# Edits to a nanobody against acyl carrier protein

The starting design is a nanobody (VHH) of 113 residues that has no reliably predicted position on its target, an acyl carrier protein from Alphaproteobacteria. All structures and outcomes described here are computed, not measured.

Target sequence: MNMDTVSERMSRVMAAKMQVAPDRITSSARLDELGATSIDMVETIMALEDEFKVEIPDAAAEKFHTVGDVEAFLSSRERMKRESSETAPGPNLAR

Starting nanobody: EVQLVESGGGVVQPGGSLRLSCVASRIDISLNPIAWYRQTPGNQRDWLATIGSRGRTRYADSVKGRFTVSRDNAKNTVYLQMNSLRPEDTALYYCRDIIRGYWGQGTLVTVSS

Folding the sequences together gives this model.
């Protein structure tokens, strides 16, 4: 199991909070086309943070336009968590 | 069953301050994101602020800089500190468990001269 696990978890949370059919949650789907209001997005972001045990900065969330944007952010954070558990925190300095 | 009970509402002059409390039972607020909403007559509830399970806070633009959300995990309580209150802040204030969707009963805040 690899990227499918992040996508499946993300899609389940998004479908529940936005009340849309899961098959509408594709990488290219625009968040505003799924019917998300700013309130739906606030609660969806909080639910995703809870599911993935990550923090989503407001600056990052403001740049989410498609489902793929959200997926890319979550996949990157899951990768960072794996790297932190295996190695020293040198990547923080490379930012 | 999960219960959220708001308190601390009252009458205050413009420019004044109030601190609202949201006491939770049967959920652990340290593990659950909690939000504050308010509602005026004839309107839908408006989101104001959230505090996440990891302590991250977020605010609506209309209250940013005036309202502060915080929590006391030992008392299983979330607070909303409201400063520089204005007549338009008059509303019924609710807290909400975002994950499970539970609402409190609300506490009334009236800002009038």
């Amino acid at each position: 199991m690899n990227m499918d696990t992040v996508s499946e978890r993300m899609s389940r949370v998004m479908a529940a909070k936005m009340q849309v059919a899961p098959d509408r949650i594709t990488s290219s789907a625009r968040l505003d086309e799924l019917g998300a209001t700013s309130i739906d997005m606030v609660e969806t972001i909080m639910a995703l943070e809870d599911e993935f045990k990550v923090e989503i900065p407001d600056a990052a969330a403001e740049k989410f336009h498609t489902v793929g944007d959200v997926e890319a952010f979550l996949s990157s954070r899951e990768r960072m968590k794996r790297e932190s558990s295996e190695t020293a925190p040198g990547p923080n300095l490379a930012r | 069953e999960v219960q959220l009970v708001e308190s601390g509402g009252g009458v205050v002059q413009p420019g004044g301050s109030l601190r609202l409390s949201c006491v939770a039972s049967r959920i652990d607020i340290s593990l659950n994101p909690i939000a504050w909403y308010r509602q005026t007559p004839g309107n839908q509830r408006d989101w104001l602020a959230t505090i996440g399970s990891r302590g991250r806070t977020r605010y609506a633009d209309s209250v940013k800089g005036r309202f502060t959300v915080s929590r006391d995990n030992a008392k299983n309580t979330v607070y909303l500190q409201m400063n520089s209150l204005r007549p338009e802040d008059t509303a019924l204030y609710y807290c909400r468990d975002i994950i499970r969707g539970y609402w409190g009963q609300g506490t009334l805040v009236t800002v009038s001269s």

Residues are numbered sequentially along each chain, not by an antibody scheme. Each variant is made from, and compared with, the incumbent, meaning the best design so far.

## Arg58 to Lys and Ile98 to Leu

Changing the binder's Arg58 to Lys in CDR2 and Ile98 to Leu in CDR3 gives a variant that ranks worse than the starting design. The edits preserve positive charge and hydrophobicity, respectively. Neither design is placed reliably enough for contacts to explain the decline.

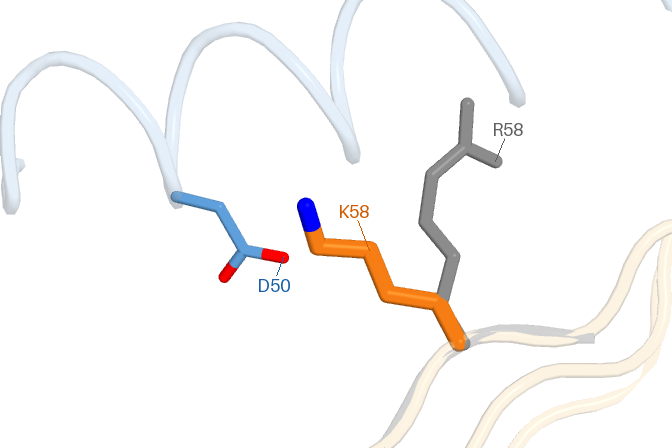
Arg58 to Lys near target Asp50, with the old binder laid onto the new pose, the old side chain gray, the new one orange and target residues blue. The close-ups each come from a single predicted structure, whose polar contacts are dashed; some don't hold up in repeat predictions, and the text doesn't count them.

## Ile98 to Leu

Ile98 to Leu alone is predicted to be deleterious. The edit only moves a branch along the side chain, and with both poses uncertain, no structural cause can be assigned.

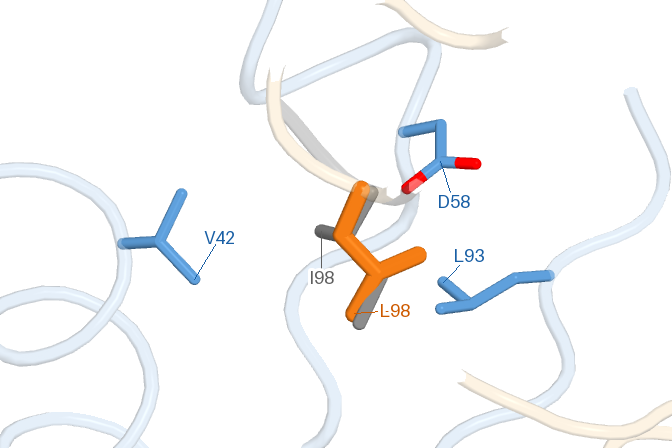
Ile98 to Leu with target Val42, Asp58 and Leu93, the old binder superimposed on the new pose.

## Arg56 to Tyr and Arg58 to His

Arg56 to Tyr with Arg58 to His scores below the incumbent. Aromatic side chains replace positive charges in CDR2, but the binder's placement remains unresolved.

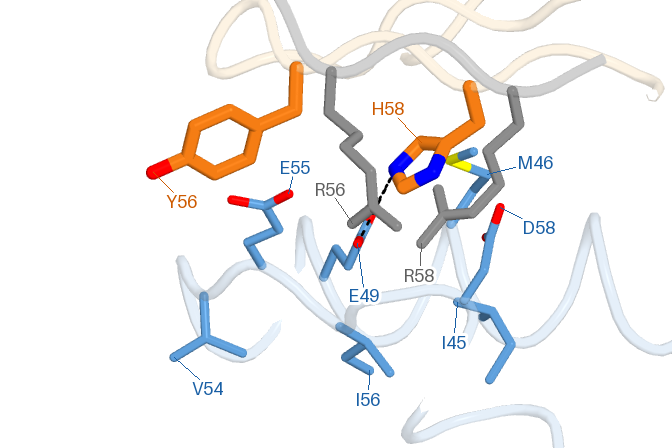
Arg56 to Tyr and Arg58 to His, with target residues including Met46, Glu49, Glu55 and Asp58.

## Pro33 to Leu

Pro33 to Leu, in CDR1, is predicted to impair binding. Leucine is larger than proline and constrains the backbone less, but there are no dependable contacts to interpret. The starting design remains the incumbent.

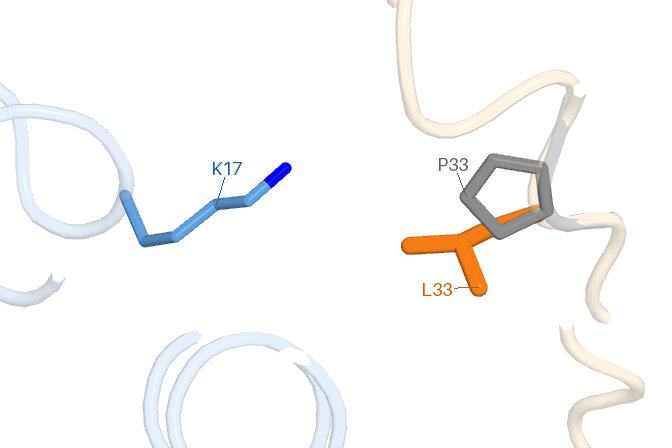
Pro33 to Leu near target Lys17, the old binder superimposed on the new pose.

## Arg54 to Trp and Arg56 to Leu

Arg54 to Trp with Arg56 to Leu, both in CDR2, ranks better and becomes the incumbent. The binder now has a defined pose, with Trp54 against target Lys53 and Val54, and Leu56 against target Glu49 and Glu55.

Even charged residues offer nonpolar surface along their carbon chains, which an indole ring or a leucine can cover. Removing positive charge near target Lys53 may also help, although this variant does not separate the two edits.

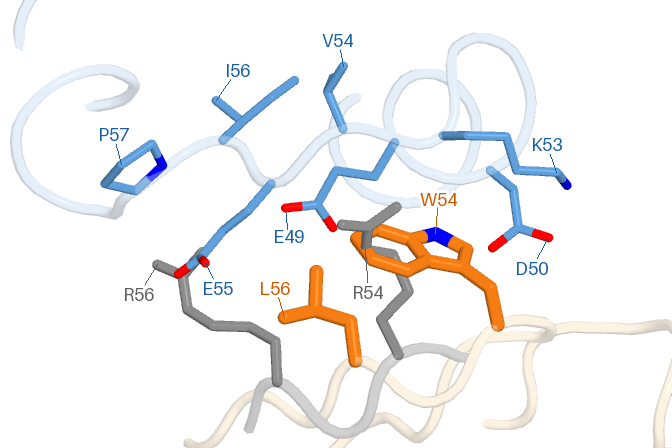
Arg54 to Trp and Arg56 to Leu beside target Glu49, Asp50 and the stretch from Lys53 to Pro57.

## Ile98 to Thr

With Ile98 to Thr, predicted affinity decreases. In the incumbent, Ile98 makes a backbone hydrogen bond to target Lys17 and rests against target Glu43; with threonine, the pose becomes uncertain again. The smaller, more polar side chain may anchor CDR3 less well.

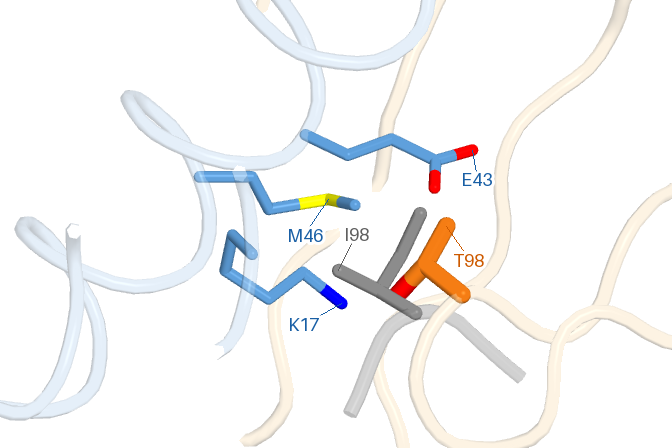
Ile98 to Thr with target Lys17, Glu43 and Met46.

## Thr50 to Met

Thr50 to Met, in CDR2, is predicted to be beneficial and is carried forward. Both side chains contact Met46, on a target helix. Flexible, nonpolar methionine may fit that neighbor better in this setting, but the unchanged contact does not settle the reason.

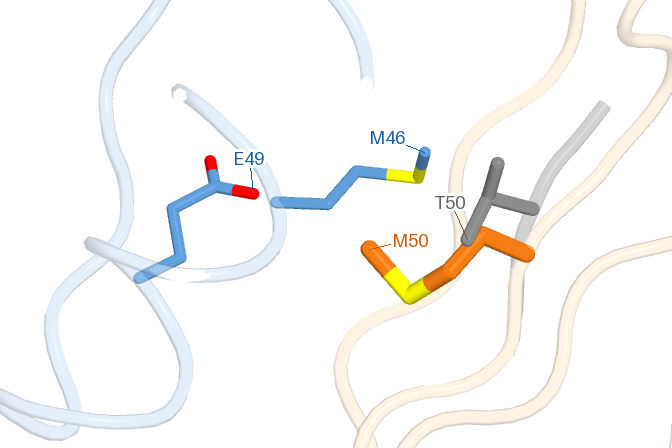
Thr50 to Met with target Met46 and Glu49.

## Ile98 to Thr in the Met50 background

Repeated on the new incumbent, Ile98 to Thr ranks worse. This time the pose is interpretable: threonine keeps the backbone hydrogen bond to target Lys17 and the contact with Glu43, but loses target Met46, which Ile98 now reaches. Lost hydrophobic contact is a likely cost.

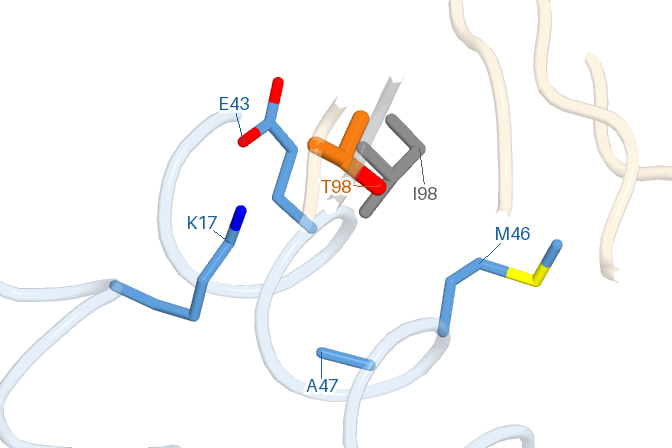
Ile98 to Thr with target Lys17, Glu43, Met46 and Ala47.

## Gly52 to Leu

Gly52 to Leu, in CDR2, scores above the incumbent and is retained. Glycine only grazes target Asp50, whereas leucine lies across target Met46, Glu49 and Asp50.

Elsewhere, binder Leu56 and Arg58 stop packing against target Glu49, and Arg58 loses its salt bridge to target Asp58. Filling the space beside the helix appears to outweigh those losses.

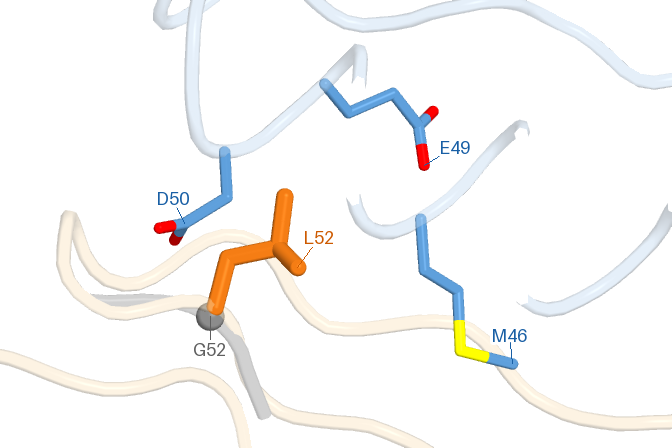
Gly52 to Leu with target Met46, Glu49 and Asp50.

## Arg58 to Lys and Arg96 to Tyr

Arg58 to Lys, combined with Arg96 to Tyr in CDR3, is predicted to impair binding. Lys58 preserves the salt bridge to target Glu49 and the hydrogen bond to the backbone of target Ile56, and adds contact with target Glu55.

Tyr96 removes a positive charge close to target Lys17, but exchanges a salt bridge to target Glu43 for a hydrogen bond. Binder Leu52 also loses target Met46, and binder Ile98 loses target Glu43. The salt bridge may be worth more than the relief of repulsion, though neither edit is isolated.

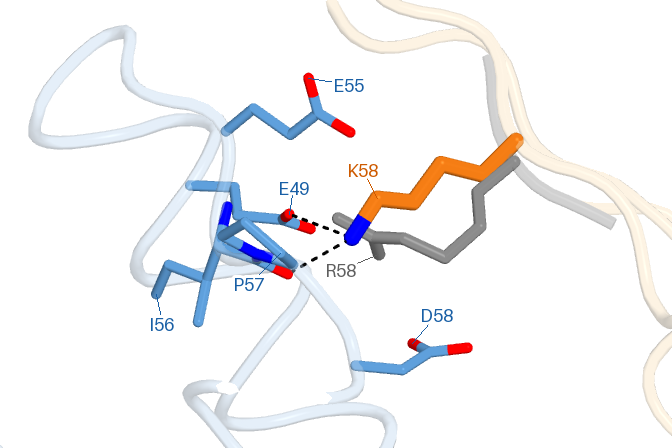
Arg58 to Lys with target Glu49 and the stretch from Glu55 to Asp58.

## Ile98 to Leu in the Leu52 background

Ile98 to Leu scores below the incumbent. Leucine keeps the backbone hydrogen bond to target Lys17 and the contacts with target Glu43 and Met46. The neighboring binder residue Ile99 loses target Ala47, while binder Arg58 regains its salt bridge to target Asp58. A shift in CDR3 may be responsible, but the contacts at position 98 itself offer no explanation.

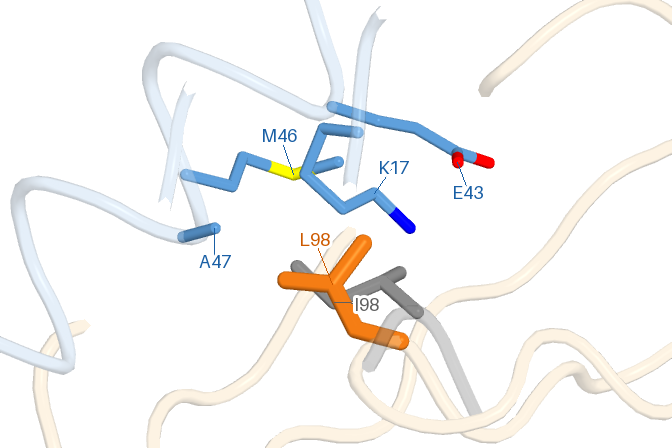
Ile98 to Leu with target Lys17, Glu43, Met46 and Ala47.

## Leu52 to Phe and Leu56 to Trp

Leu52 to Phe with Leu56 to Trp ranks far worse. Phe52 retains target Glu49 and Asp50 but not Met46, and Trp56 finds no stable partner where leucine met target Glu55.

Binder Trp54 loses its hydrogen bond to the backbone of target Glu49 and its contact with target Val54. New packing between Trp54 and Glu49, and a salt bridge from binder Arg58 to target Asp58, do not compensate. The bulkier rings on either side plausibly disturb how Trp54 sits.

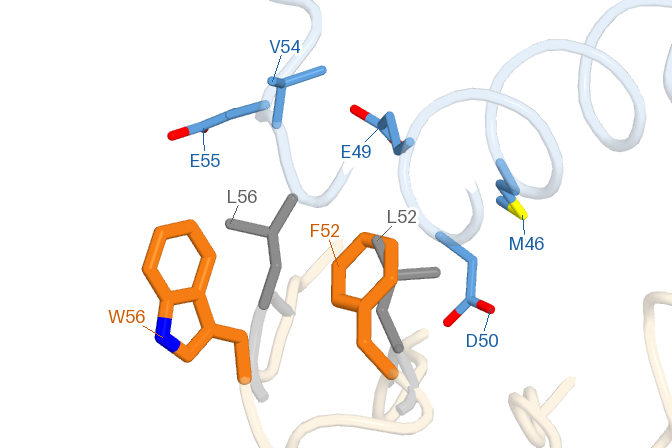
Leu52 to Phe and Leu56 to Trp with target Met46, Glu49, Asp50, Val54 and Glu55.

## Pro33 to Ile and Leu52 to Gly

Pro33 to Ile with Leu52 to Gly is predicted to be deleterious. Ile33 contacts target Asp50 as proline does, while Gly52 gives up leucine's coverage of the helix and only brushes Asp50. Binder Leu56 and Arg58 recover the contacts lost when Leu52 was introduced, and binder Ile99 loses target Ala47. The decline fits the earlier advantage of leucine over glycine, although Ile33 may contribute.

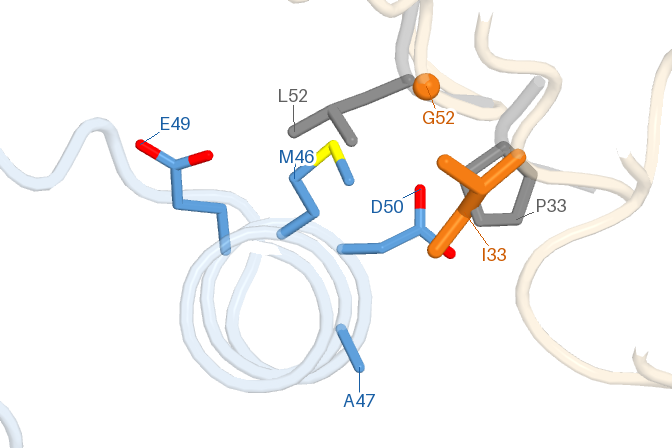
Pro33 to Ile and Leu52 to Gly with target Met46, Ala47, Glu49 and Asp50.

## Ser53 to His

When Ser53 in CDR2 is changed to His, predicted affinity decreases. Histidine keeps both backbone and side-chain hydrogen bonding to target Asp50 and adds packing against target Asp50 and Lys53, while binder Leu52 loses target Met46. Despite the added contact, a ring may be harder to accommodate here than a compact hydroxyl.

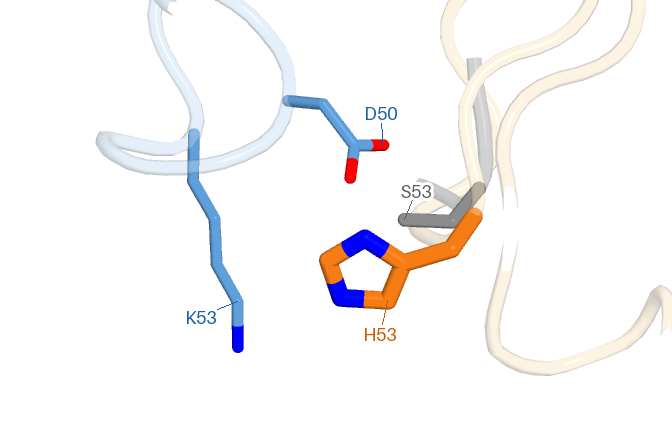
Ser53 to His with target Asp50 and Lys53.

## Met50 to Ala

Met50 to Ala is predicted to improve binding, and this variant becomes the incumbent. Alanine still touches target Met46. Binder Arg58 regains the salt bridge to target Asp58, and binder Leu52 loses Met46, so that loss alone need not be costly.

Methionine was favored over threonine while position 52 was glycine. With leucine there, a smaller residue at 50 may relieve crowding, although alanine is untested in the earlier background.

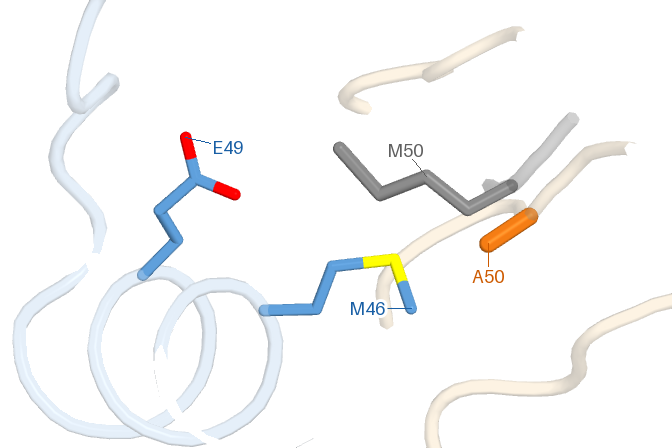
Met50 to Ala with target Met46 and Glu49.

## Trp54 to Gln

Trp54 to Gln scores far below the incumbent. Tryptophan hydrogen-bonds to the backbone of target Glu49 and lies against target Asp50, Lys53 and Val54. Glutamine replaces all of this with a hydrogen bond to the Val54 backbone.

Binder Leu52 also loses target Asp50, while binder Arg58 gains a hydrogen bond to the backbone of target Ile56. This single edit suggests that the junction of target helix and loop needs the broad surface of the indole, which a hydrogen bond alone cannot replace.

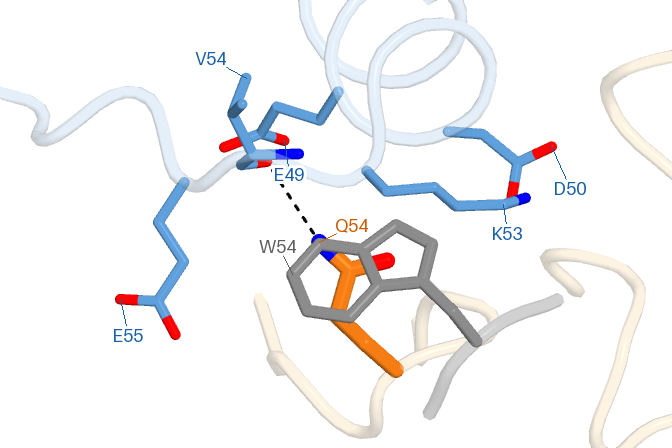
Trp54 to Gln with target Glu49, Asp50, Lys53, Val54 and Glu55.

## Pro33 to Leu and Ile98 to Leu

Pro33 to Leu with Ile98 to Leu ranks better, and both edits are kept. Leu33 retains target Asp50 and also reaches target Met46. Leu98 preserves isoleucine's contacts and adds packing against target Lys17. Binder Arg58 trades its salt bridge to target Asp58 for a hydrogen bond to the target Ile56 backbone, and binder Arg96 loses its packing against target Glu43.

Each edit ranked worse alone in earlier backgrounds. The reversal could reflect cooperation between the leucines, which both meet Met46, or the intervening changes in CDR2.

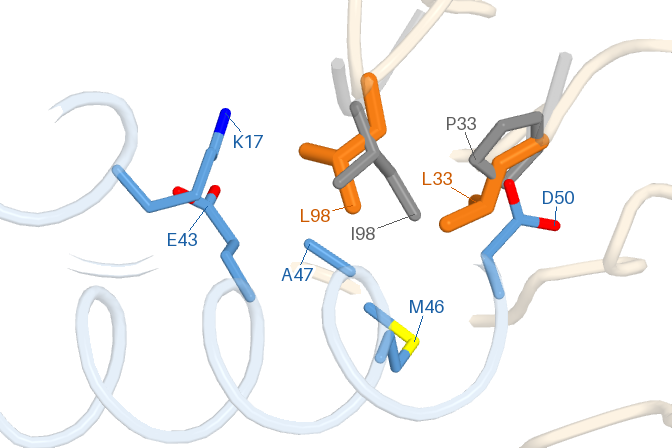
Pro33 to Leu and Ile98 to Leu with target Lys17, Glu43, Met46, Ala47 and Asp50.

## Thr57 to Leu and Arg58 to Lys

Thr57 to Leu with Arg58 to Lys, both in CDR2, is predicted to be roughly neutral, so the incumbent stands. Neither residue at 57 engages the target consistently. Lys58 keeps the contact with target Met46 and the salt bridge to target Glu49, and adds packing against Glu49, but loses the hydrogen bond to target Ile56. Binder Ala50 loses Met46. The conserved charge pair may explain why little changes.

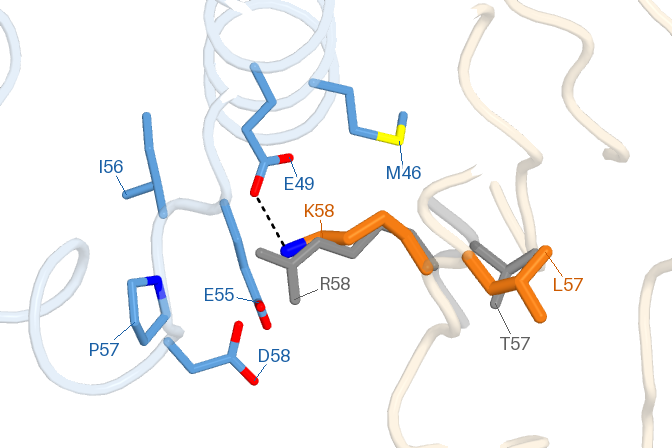
Thr57 to Leu and Arg58 to Lys with target Met46, Glu49 and the stretch from Glu55 to Asp58.

## The final design

The best design carries Pro33 to Leu, Thr50 to Ala, Gly52 to Leu, Arg54 to Trp, Arg56 to Leu and Ile98 to Leu. It ranks far better than the start, and its interface is predicted with confidence.

Final nanobody: EVQLVESGGGVVQPGGSLRLSCVASRIDISLNLIAWYRQTPGNQRDWLAAILSWGLTRYADSVKGRFTVSRDNAKNTVYLQMNSLRPEDTALYYCRDLIRGYWGQGTLVTVSS

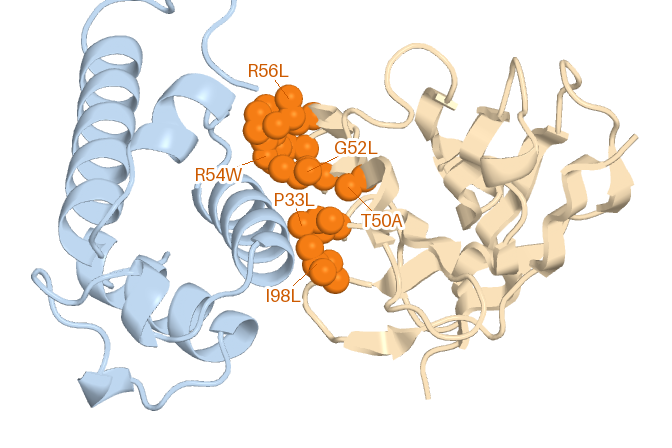
The final complex, with the target pale blue, the binder pale orange and side chains that differ from the start as orange spheres.

## What this target wants from a binder

The predictions favor nonpolar coverage of the target's helical surface around Met46 and of the adjoining loop, with polar partners for its acidic residues. In the binder's CDR2, the clearest preference is tryptophan at 54, against target Lys53 and Val54. They also favor leucine at 52 over target Glu49 and Asp50, with a small alanine at 50 and serine at 53 bonded to Asp50. Binder Leu56 covers target Glu55, though its separate value is untested.

Binder Arg58 and Arg96 supply positive charge for target Glu49 and Glu43, respectively, and lysine appears tolerable at 58. Leucines at binder positions 33 and 98 meet target Met46, but are favored only as a pair in the later background. Among unedited binder residues, Ile99 contacts target Ala47, framework Tyr37 hydrogen-bonds to target Glu43, and framework Trp47 covers target Ile39, Val42 and Met46.

In the binder, the predictions disfavor glutamine at 54, threonine at 98, histidine at 53, glycine at 52, large aromatics at 52 and 56 together and, less certainly, loss of the positive charge at 96.